Scientist: The target is a dinitrogenase iron-molybdenum cofactor biosynthesis domain-containing protein from the Terrabacteria group: MKFAFLIMGDFNSTTDRAFIHNGQAQIIGVSNIQDATAVAKELYKDGIHCIELCGAFGEAGAKKIIDVTENKIPIGYITHLPEQYEVYKKFFNLNK

The starting antibody Fv is: VH: QVQLVESGPGRVKPSQTLSLTCTVSGDSIFNIFNAWNWIRQPAGKELEWIGRIGARGSTYYNPSLKSRVTISVDRSKNEFSLTLNSVTAADTAVYFCGRTFFFFGADYWGQGTLVTVSS VL: AIQMTQSPSTLSASVGDRVTITCRASQDDYIIVAWYQQKPGKAPKLLIYDDSKLASGVPTRFSGSGSGTEFTLTISSLQPDDFASYYCQQQDNPRTFGRGTKVEIK

Co-folded model of the target and the binder:
């Protein structure tokens, strides 16, 4: 089972990678949706079994990752419990 | 709450360098999830994205301006700056700074500063 | 780079009208859009992000929809405060804006 988490931020997707359990699980920092889709295509070609996405991707971002992986592997993204929404907004200073 | 304020000279002579600073309060310029943008708008014209800079200094520029543009950060002052070289009258515009969280839209904007390029 | 073609450029409408503004991307390259409202002399205000999600404090009469290369902003019942210019923006690199739509009183 090979598994990856993609996190969005000011990252370089080539160097901002961390691996555990002999590379069976990895975390990859991506800089934007185009970078994320390129990484997801690479992972898919290399036989990744599942990709999890940080909450920044949202539904629209997750749909792009599903598309580039041909809707053939599990793709999920993080959501928050309703009671955490205001904590999240305040922590990241969101005007939304 | 986050506030962004543009500052710099309101007038620049042709062929010289336009320099602006955006001072950020209520948020940290080194937050890895934020990007810091410059956008401009000539009077009565459309918005033009100039470029952005991330917390670790990574930059992306509008290809039409890339040869003349530099965006930089000063973490000690919680500021980011725009430098636009070799200006002409076509660079006369209101200049805005803006914060984006991830790839969402810009949710915080400065009020804008007019820069006029004239002799 | 992706061009965002926004239409119409100007729209005359009355209070209570349903208003639709469209943005078309020049190619389908993982386009996700935001929509902004701008009043004269002011900075733009974020209305819609992630294609269809309302920004905080934006009235529910605003909605965004679309996918691929075609995106729309809809105002279900125009209010006096809604006479302004509206811009779409694709949210990747470069962050290209549409040319804007001015919504004027009829």
């Amino acid at each position: 089972m090979k598994f990856a988490f993609l996190i969005m931020g000011d990252f370089n997707s080539t160097t901002d990678r961390a691996f555990i359990h002999n590379g069976q699980a990895q975390i990859i920092g991506v800089s934007n949706i185009q970078d994320a889709t390129a990484v997801a295509k690479e992972l898919y070609k290399d036989g990744i079994h599942c990709i999890e996405l940080c909450g920044a991707f949202g539904e629209a971002g997750a749909k792009k990752i599903i598309d580039v992986t041909e809707n053939k592997i599990p793709i999920g993204y993080i959501t928050h419990l309703p009671e955490q929404y205001e904590v999240y907004k305040k922590f990241f200073n969101l005007n939304k | 709450q986050v506030q962004l304020v543009e500052s710099g000279p309101g007038r620049v002579k042709p062929s010289q360098t336009l320099s602006l600073t955006c001072t950020v309060s209520g948020d940290s310029i080194f937050n890895i999830f934020n990007a810091w943008n410059w956008i401009r708008q000539p009077a009565g014209k459309e918005l033009e994205w100039i470029g952005r800079i991330g917390a670790r200094g990574s930059t992306y520029y509008n290809p039409s301006l890339k040869s003349r543009v530099t965006i930089s950060v000063d973490r000690s002052k919680n500021e980011f700056s725009l430098t636009l070289n070799s200006v002409t009258a076509a660079d006369t515009a209101v200049y805005f700074c803006g914060r984006t969280f991830f790839f969402f839209g810009a949710d915080y904007w400065g009020q804008g500063t007019l820069v006029t390029v004239s002799s | 780079a992706i061009q965002m073609t926004q239409s119409p450029s100007t729209l005359s409408a009355s209070v209570g009208d349903r208003v639709t503004i469209t943005c078309r991307a020049s190619q389908d390259d993982y386009i996700i859009v935001a929509w902004y409202q701008q009043k004269p002399g002011k900075a733009p205000k974020l209305l819609i992000y992630d294609d269809s999600k309302l920004a905080s404090g934006v009235p529910t009469r605003f909605s965004g929809s679309g996918s691929g290369t075609e995106f729309t902003l809809t105002i279900s019942s125009l209010q006096p405060d809604d006479f302004a210019s509206y811009y779409c923006q694709q949210q990747d690199n470069p962050r290209t804006f549409g040319r804007g739509t001015k919504v004027e009183i009829k």

How does it sit?

Colleague: I'll number each chain sequentially, marking antibody residues HC (heavy) or LC (light); the rest are the target's. CDR-H1 and CDR-H2 meet around D10. Phenylalanines in CDR-H3 cover M8, A56, F57 and F92, while HC R99, HC D107 and HC Y108 hydrogen-bond to the target's C-terminal backbone. The light chain rests on the helices carrying Q34 and K64. All structures and binding effects here are computed rather than measured, and may be mistaken.

Scientist: What does HC S58D do in CDR-H2?

Colleague: Predicted affinity is far lower. The serine hydrogen-bonds to D10, and aspartate probably repels that carboxylate, though the variant can't be placed reliably.

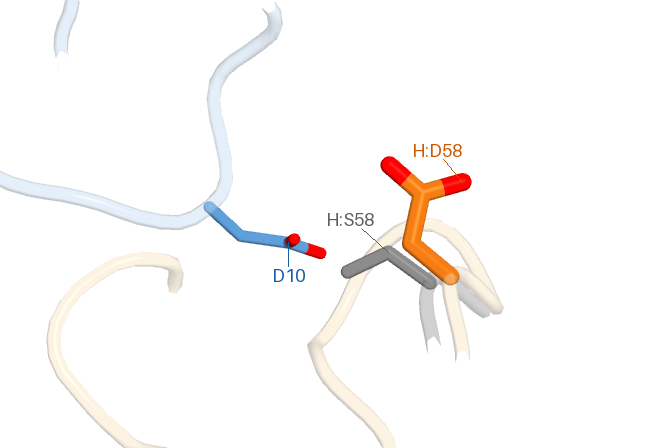
HC S58D beside target D10, with the old side chain gray, the new one orange and the target blue. Each close-up shows one of several predicted models, with close polar atoms joined by dashes; only those that persist from model to model count as bonds in the text.

Scientist: And HC S58T?

Colleague: Predicted affinity is about the same. Threonine keeps a hydroxyl and the bond to D10. The starting design remains the current lead.

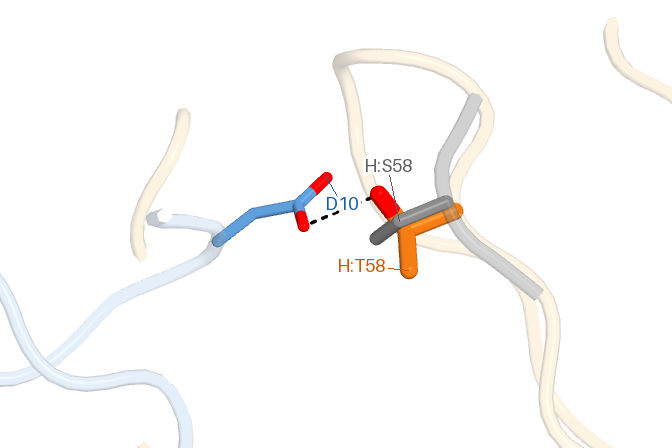
HC S58T beside target D10.

Scientist: What about HC F33W in CDR-H1 with LC I31K in CDR-L1?

Colleague: The pair is expected to bind about as well. Tryptophan lies against F92 as phenylalanine does. Lysine only grazes K64, losing the isoleucine's backbone hydrogen bond, and LC D29 loses its bond to Q34, with no evident net cost.

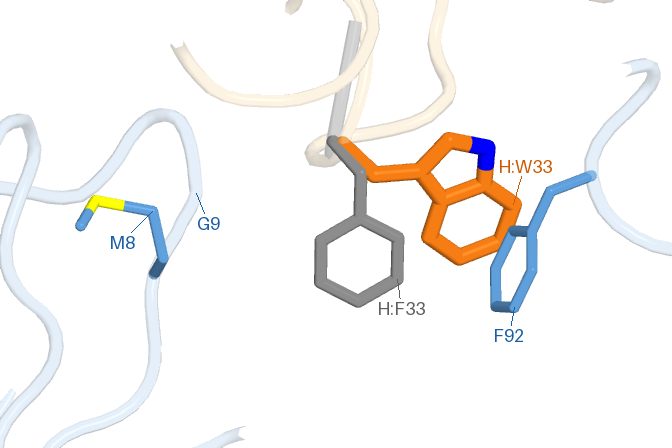
HC F33W with target M8, G9 and F92.

Scientist: Does HC Y108F matter in CDR-H3?

Colleague: It leaves predicted affinity essentially unchanged. The hydrogen bond to N93's backbone goes, but the ring stays against N95 and adds L94, which may compensate.

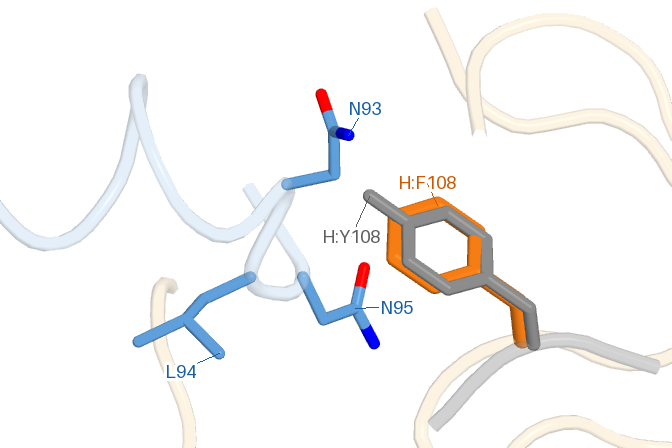
HC Y108F with target N93, L94 and N95.

Scientist: And next door, HC D107Y?

Colleague: That variant is expected to be a weaker binder. Aspartate hydrogen-bonds with N95, including its backbone, and a bulky ring may not manage that. The new pose is too uncertain to tell.

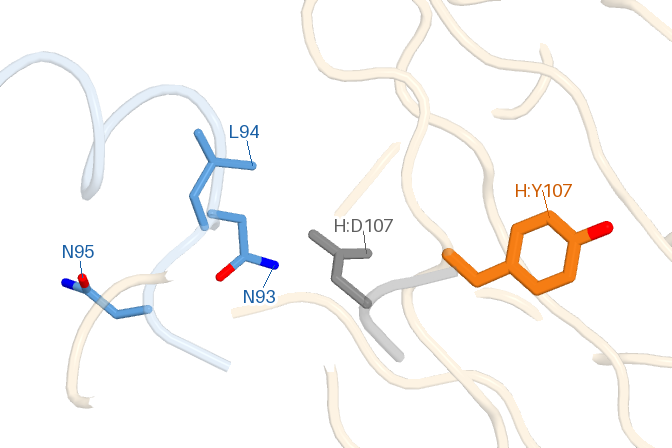
HC D107Y with target N93, L94 and N95.

Scientist: Suppose HC S58T comes with HC F102Y in CDR-H3 and LC D29N in CDR-L1?

Colleague: Predicted affinity is higher, and this becomes the current lead. HC T58 keeps the D10 bond, and HC Y102 keeps the ring against M8 and A56. LC N29 now bonds to Q34 through its backbone, as does LC Y30, while LC D92 leaves N32. Better pairing with Q34's amide may help, but no single mutation can take the credit.

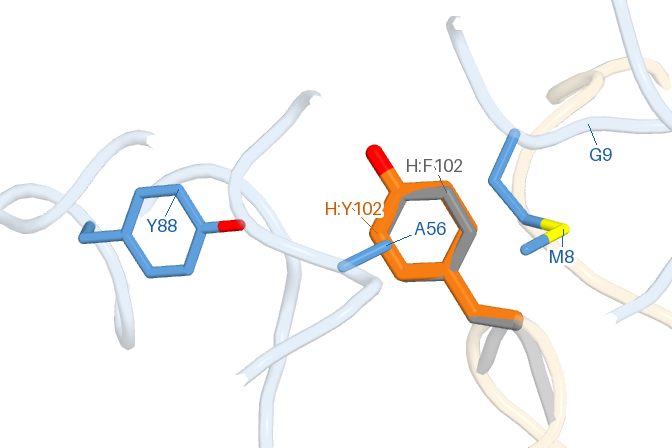
HC F102Y with target M8, G9, A56 and Y88.

Scientist: How does LC D92S fare in CDR-L3?

Colleague: Expected binding is similar. Either residue rests against Q34, so the charge seems dispensable. HC F103 also loses contact with A56.

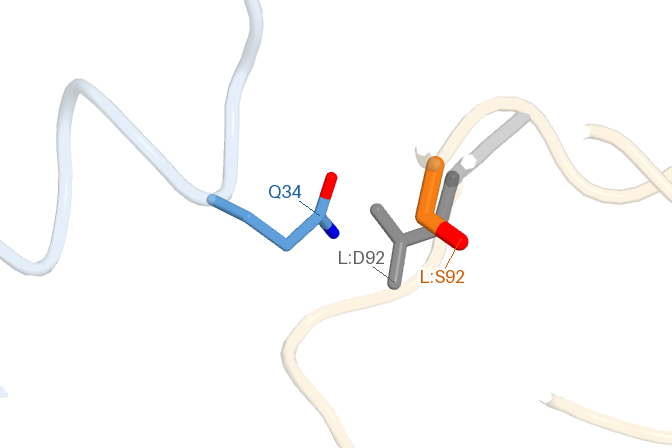
LC D92S beside target Q34.

Scientist: And its neighbour, LC Q91N?

Colleague: This is expected to be a far stronger binder, and becomes the current lead. Glutamine has no consistent target contact, whereas asparagine hydrogen-bonds to Q34. Being one carbon shorter probably puts its amide where it can pair. Elsewhere, HC R56 gains contact with F11 and LC D50 with A60, while HC F103 leaves A56.

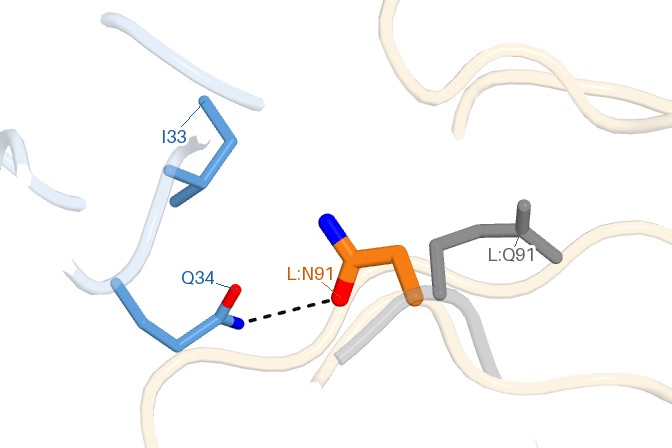
LC Q91N with target I33 and Q34.

Scientist: What about HC G26D, HC G54N and HC Y102R, one in each heavy CDR?

Colleague: Together they lower predicted affinity. HC D26 keeps the backbone bond to N93, and HC R102 retains the tyrosine's contacts while bonding to M8's backbone. HC N54 bonds to D10, which glycine only brushes, but HC T58 loses its own D10 bond, and contacts with F11 and I33 go. Crowding around D10 is one possible cause.

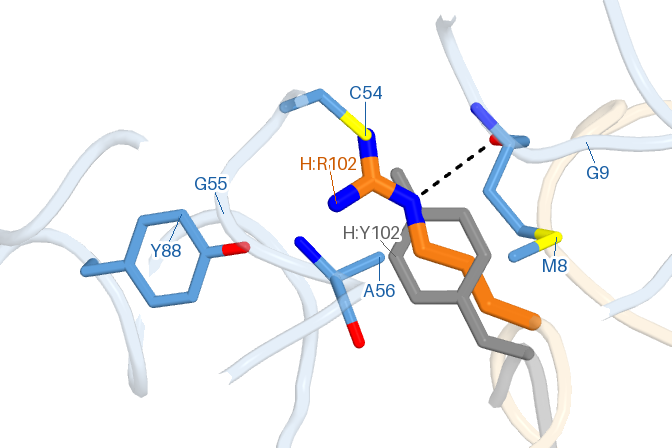
HC Y102R with target M8, A56 and Y88.

Scientist: What happens with HC F30S in CDR-H1?

Colleague: Predicted affinity hardly moves. Neither side chain steadily touches the target. LC D50's contact with A60 and a salt bridge from LC K53 to E59 disappear without apparent penalty.

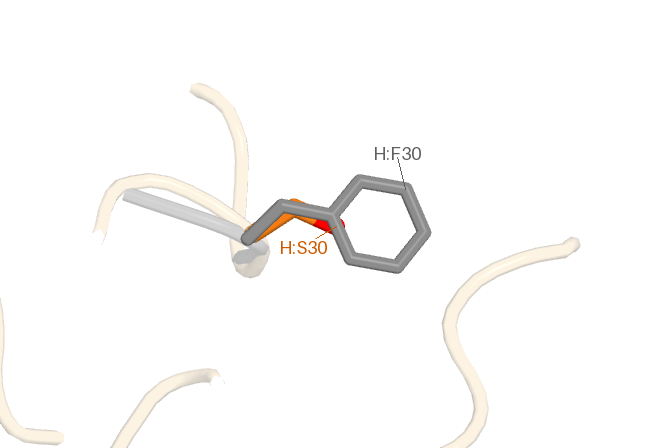
HC F30S, with no target residue near enough to draw.

Scientist: And HC F103L with HC D107W, both in CDR-H3?

Colleague: A weaker binder is expected. Phenylalanine contacts M8, I33 and F57, whereas leucine meets F92. Tryptophan loses the N95 bonds, and those from HC T58 to D10 and HC R99 to N93 also go. New packing by HC F104 on Y88 and L94 apparently doesn't make up for this.

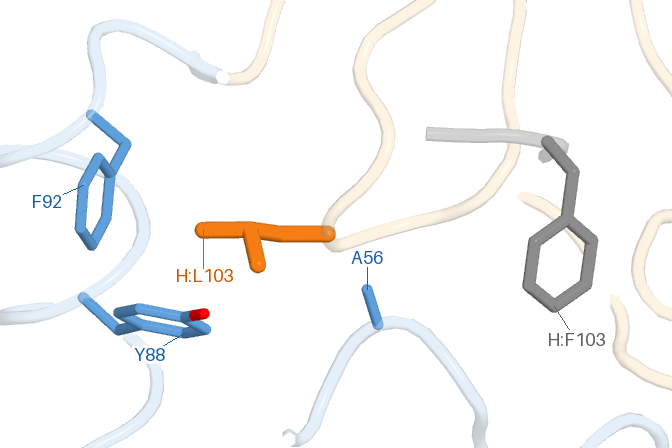
HC F103L with target A56, Y88 and F92, the old binder overlaid on the new pose.

Scientist: Does HC Y60F in CDR-H2 change anything?

Colleague: Predicted affinity stays roughly level. Tyrosine only skims S31 and phenylalanine makes no lasting contact, so the hydroxyl probably contributes little.

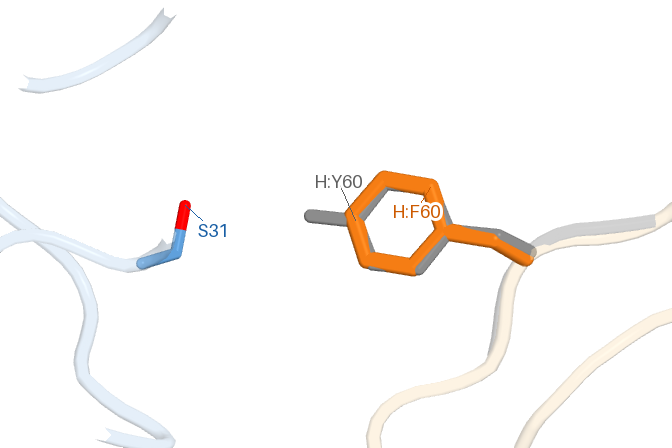
HC Y60F near target S31.

Scientist: How about HC G54E, HC F104W and HC D107L?

Colleague: That variant is expected to be a much weaker binder. Glutamate brings a negative charge up against D10, which loses backbone bonds to HC I32 and HC R56. Tryptophan just grazes A56, where phenylalanine contacts both A56 and K96, and leucine gives up the N95 bonds. Any of the three could contribute.

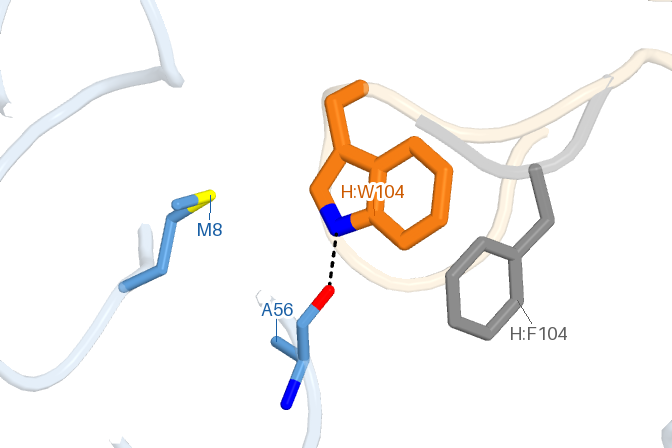
HC F104W with target M8 and A56, the old binder overlaid on the new pose.

Scientist: And HC F103G, HC D107G and LC N91E?

Colleague: Predicted affinity is much lower. The glycines remove the ring's hydrophobic packing and the aspartate's N95 bonds, while glutamate loses the Q34 bond. Loosening three regions at once probably explains the drop, though their shares can't be separated.

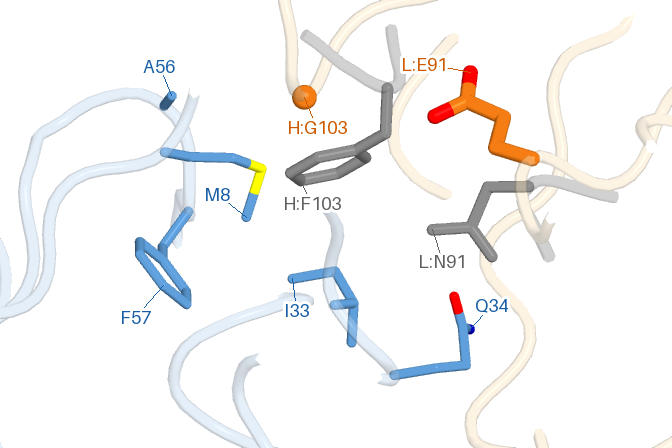
HC F103G and LC N91E with target M8, I33, Q34, A56 and F57.

Scientist: What does HC Y102N do?

Colleague: It is expected to bind much like the current lead. Asparagine keeps A56 and trades M8 packing for a hydrogen bond to Y88, while HC F33 picks up M8. A ring seems optional here.

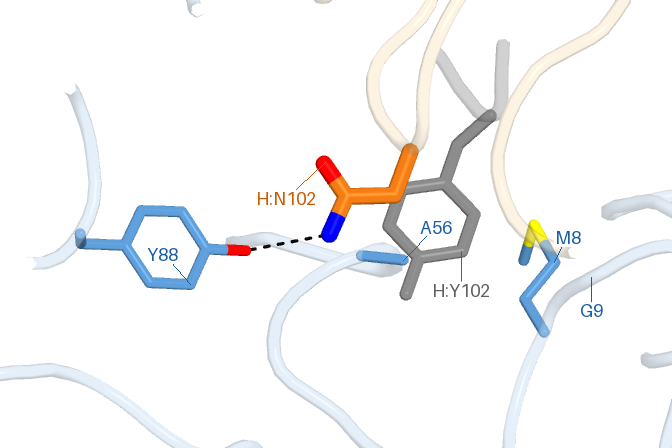
HC Y102N with target M8, G9, A56 and Y88.

Scientist: What about HC F103G with LC A55D in CDR-L2?

Colleague: Predicted affinity is higher, so both mutations are kept. Alanine merely touches K96, whereas aspartate forms a salt bridge with it. HC D107's backbone bond shifts from N95 to K96, and HC Y108 bonds to N95's backbone and meets K96. Glycine gives up the contacts with M8, I33 and F57. The charge pair may outweigh that loss, or glycine may let the loop settle; neither mutation appears alone.

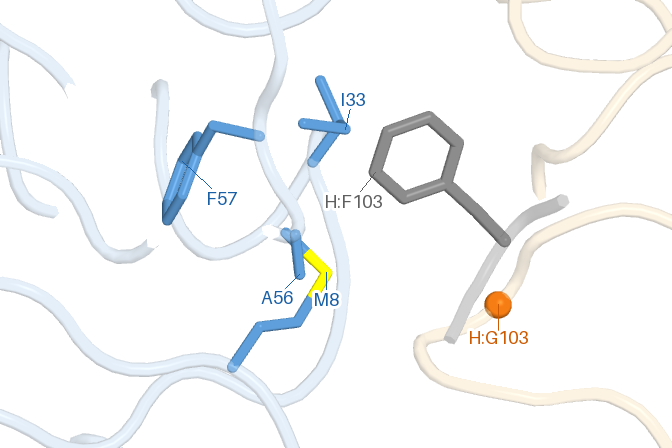
HC F103G with target M8, I33, A56 and F57.

Scientist: Which design is best overall?

Colleague: The one carrying HC S58T, HC F102Y, HC F103G, LC D29N, LC A55D and LC Q91N. Its interface is confidently modelled, and it is expected to be a far stronger binder than the start: VH: QVQLVESGPGRVKPSQTLSLTCTVSGDSIFNIFNAWNWIRQPAGKELEWIGRIGARGTTYYNPSLKSRVTISVDRSKNEFSLTLNSVTAADTAVYFCGRTFYGFGADYWGQGTLVTVSS VL: AIQMTQSPSTLSASVGDRVTITCRASQDNYIIVAWYQQKPGKAPKLLIYDDSKLDSGVPTRFSGSGSGTEFTLTISSLQPDDFASYYCQQNDNPRTFGRGTKVEIK

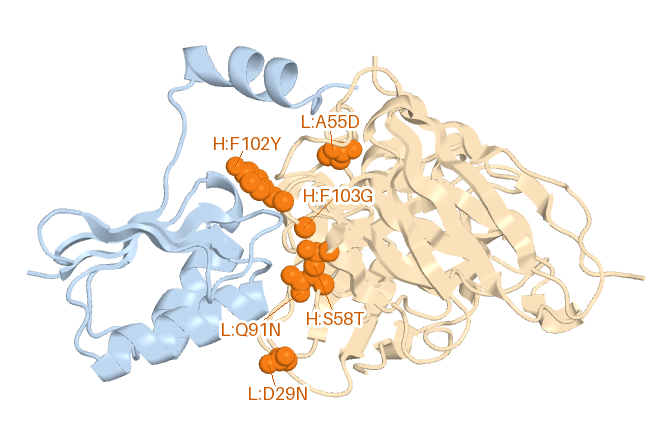
The final complex, target pale blue and binder pale orange, with side chains that differ from the start as orange spheres.

Scientist: So what does this target want from a binder?

Colleague: The predictions favor well-placed polar partners: most clearly a short amide at LC 91 for Q34, then a small hydroxyl at HC 58 for D10 and, less certainly, an acid at LC 55 for K96. They favor keeping HC D107 along the target's tail, since every variant replacing it has lower predicted affinity, though only one changes it alone.

Hydrophobic contact comes from HC F33 and HC F101 on F92, HC F104 on A56, and LC Y30 and LC I32 on the helices. The rings at HC 102 and HC 103 seem dispensable in some settings, and HC 30, HC 60 and LC 92 tolerate the mutations tried. The predictions argue against acids beside D10, at HC 58 and probably HC 54, and against swapping the tail's hydrogen bonds at HC 107 for hydrophobic bulk.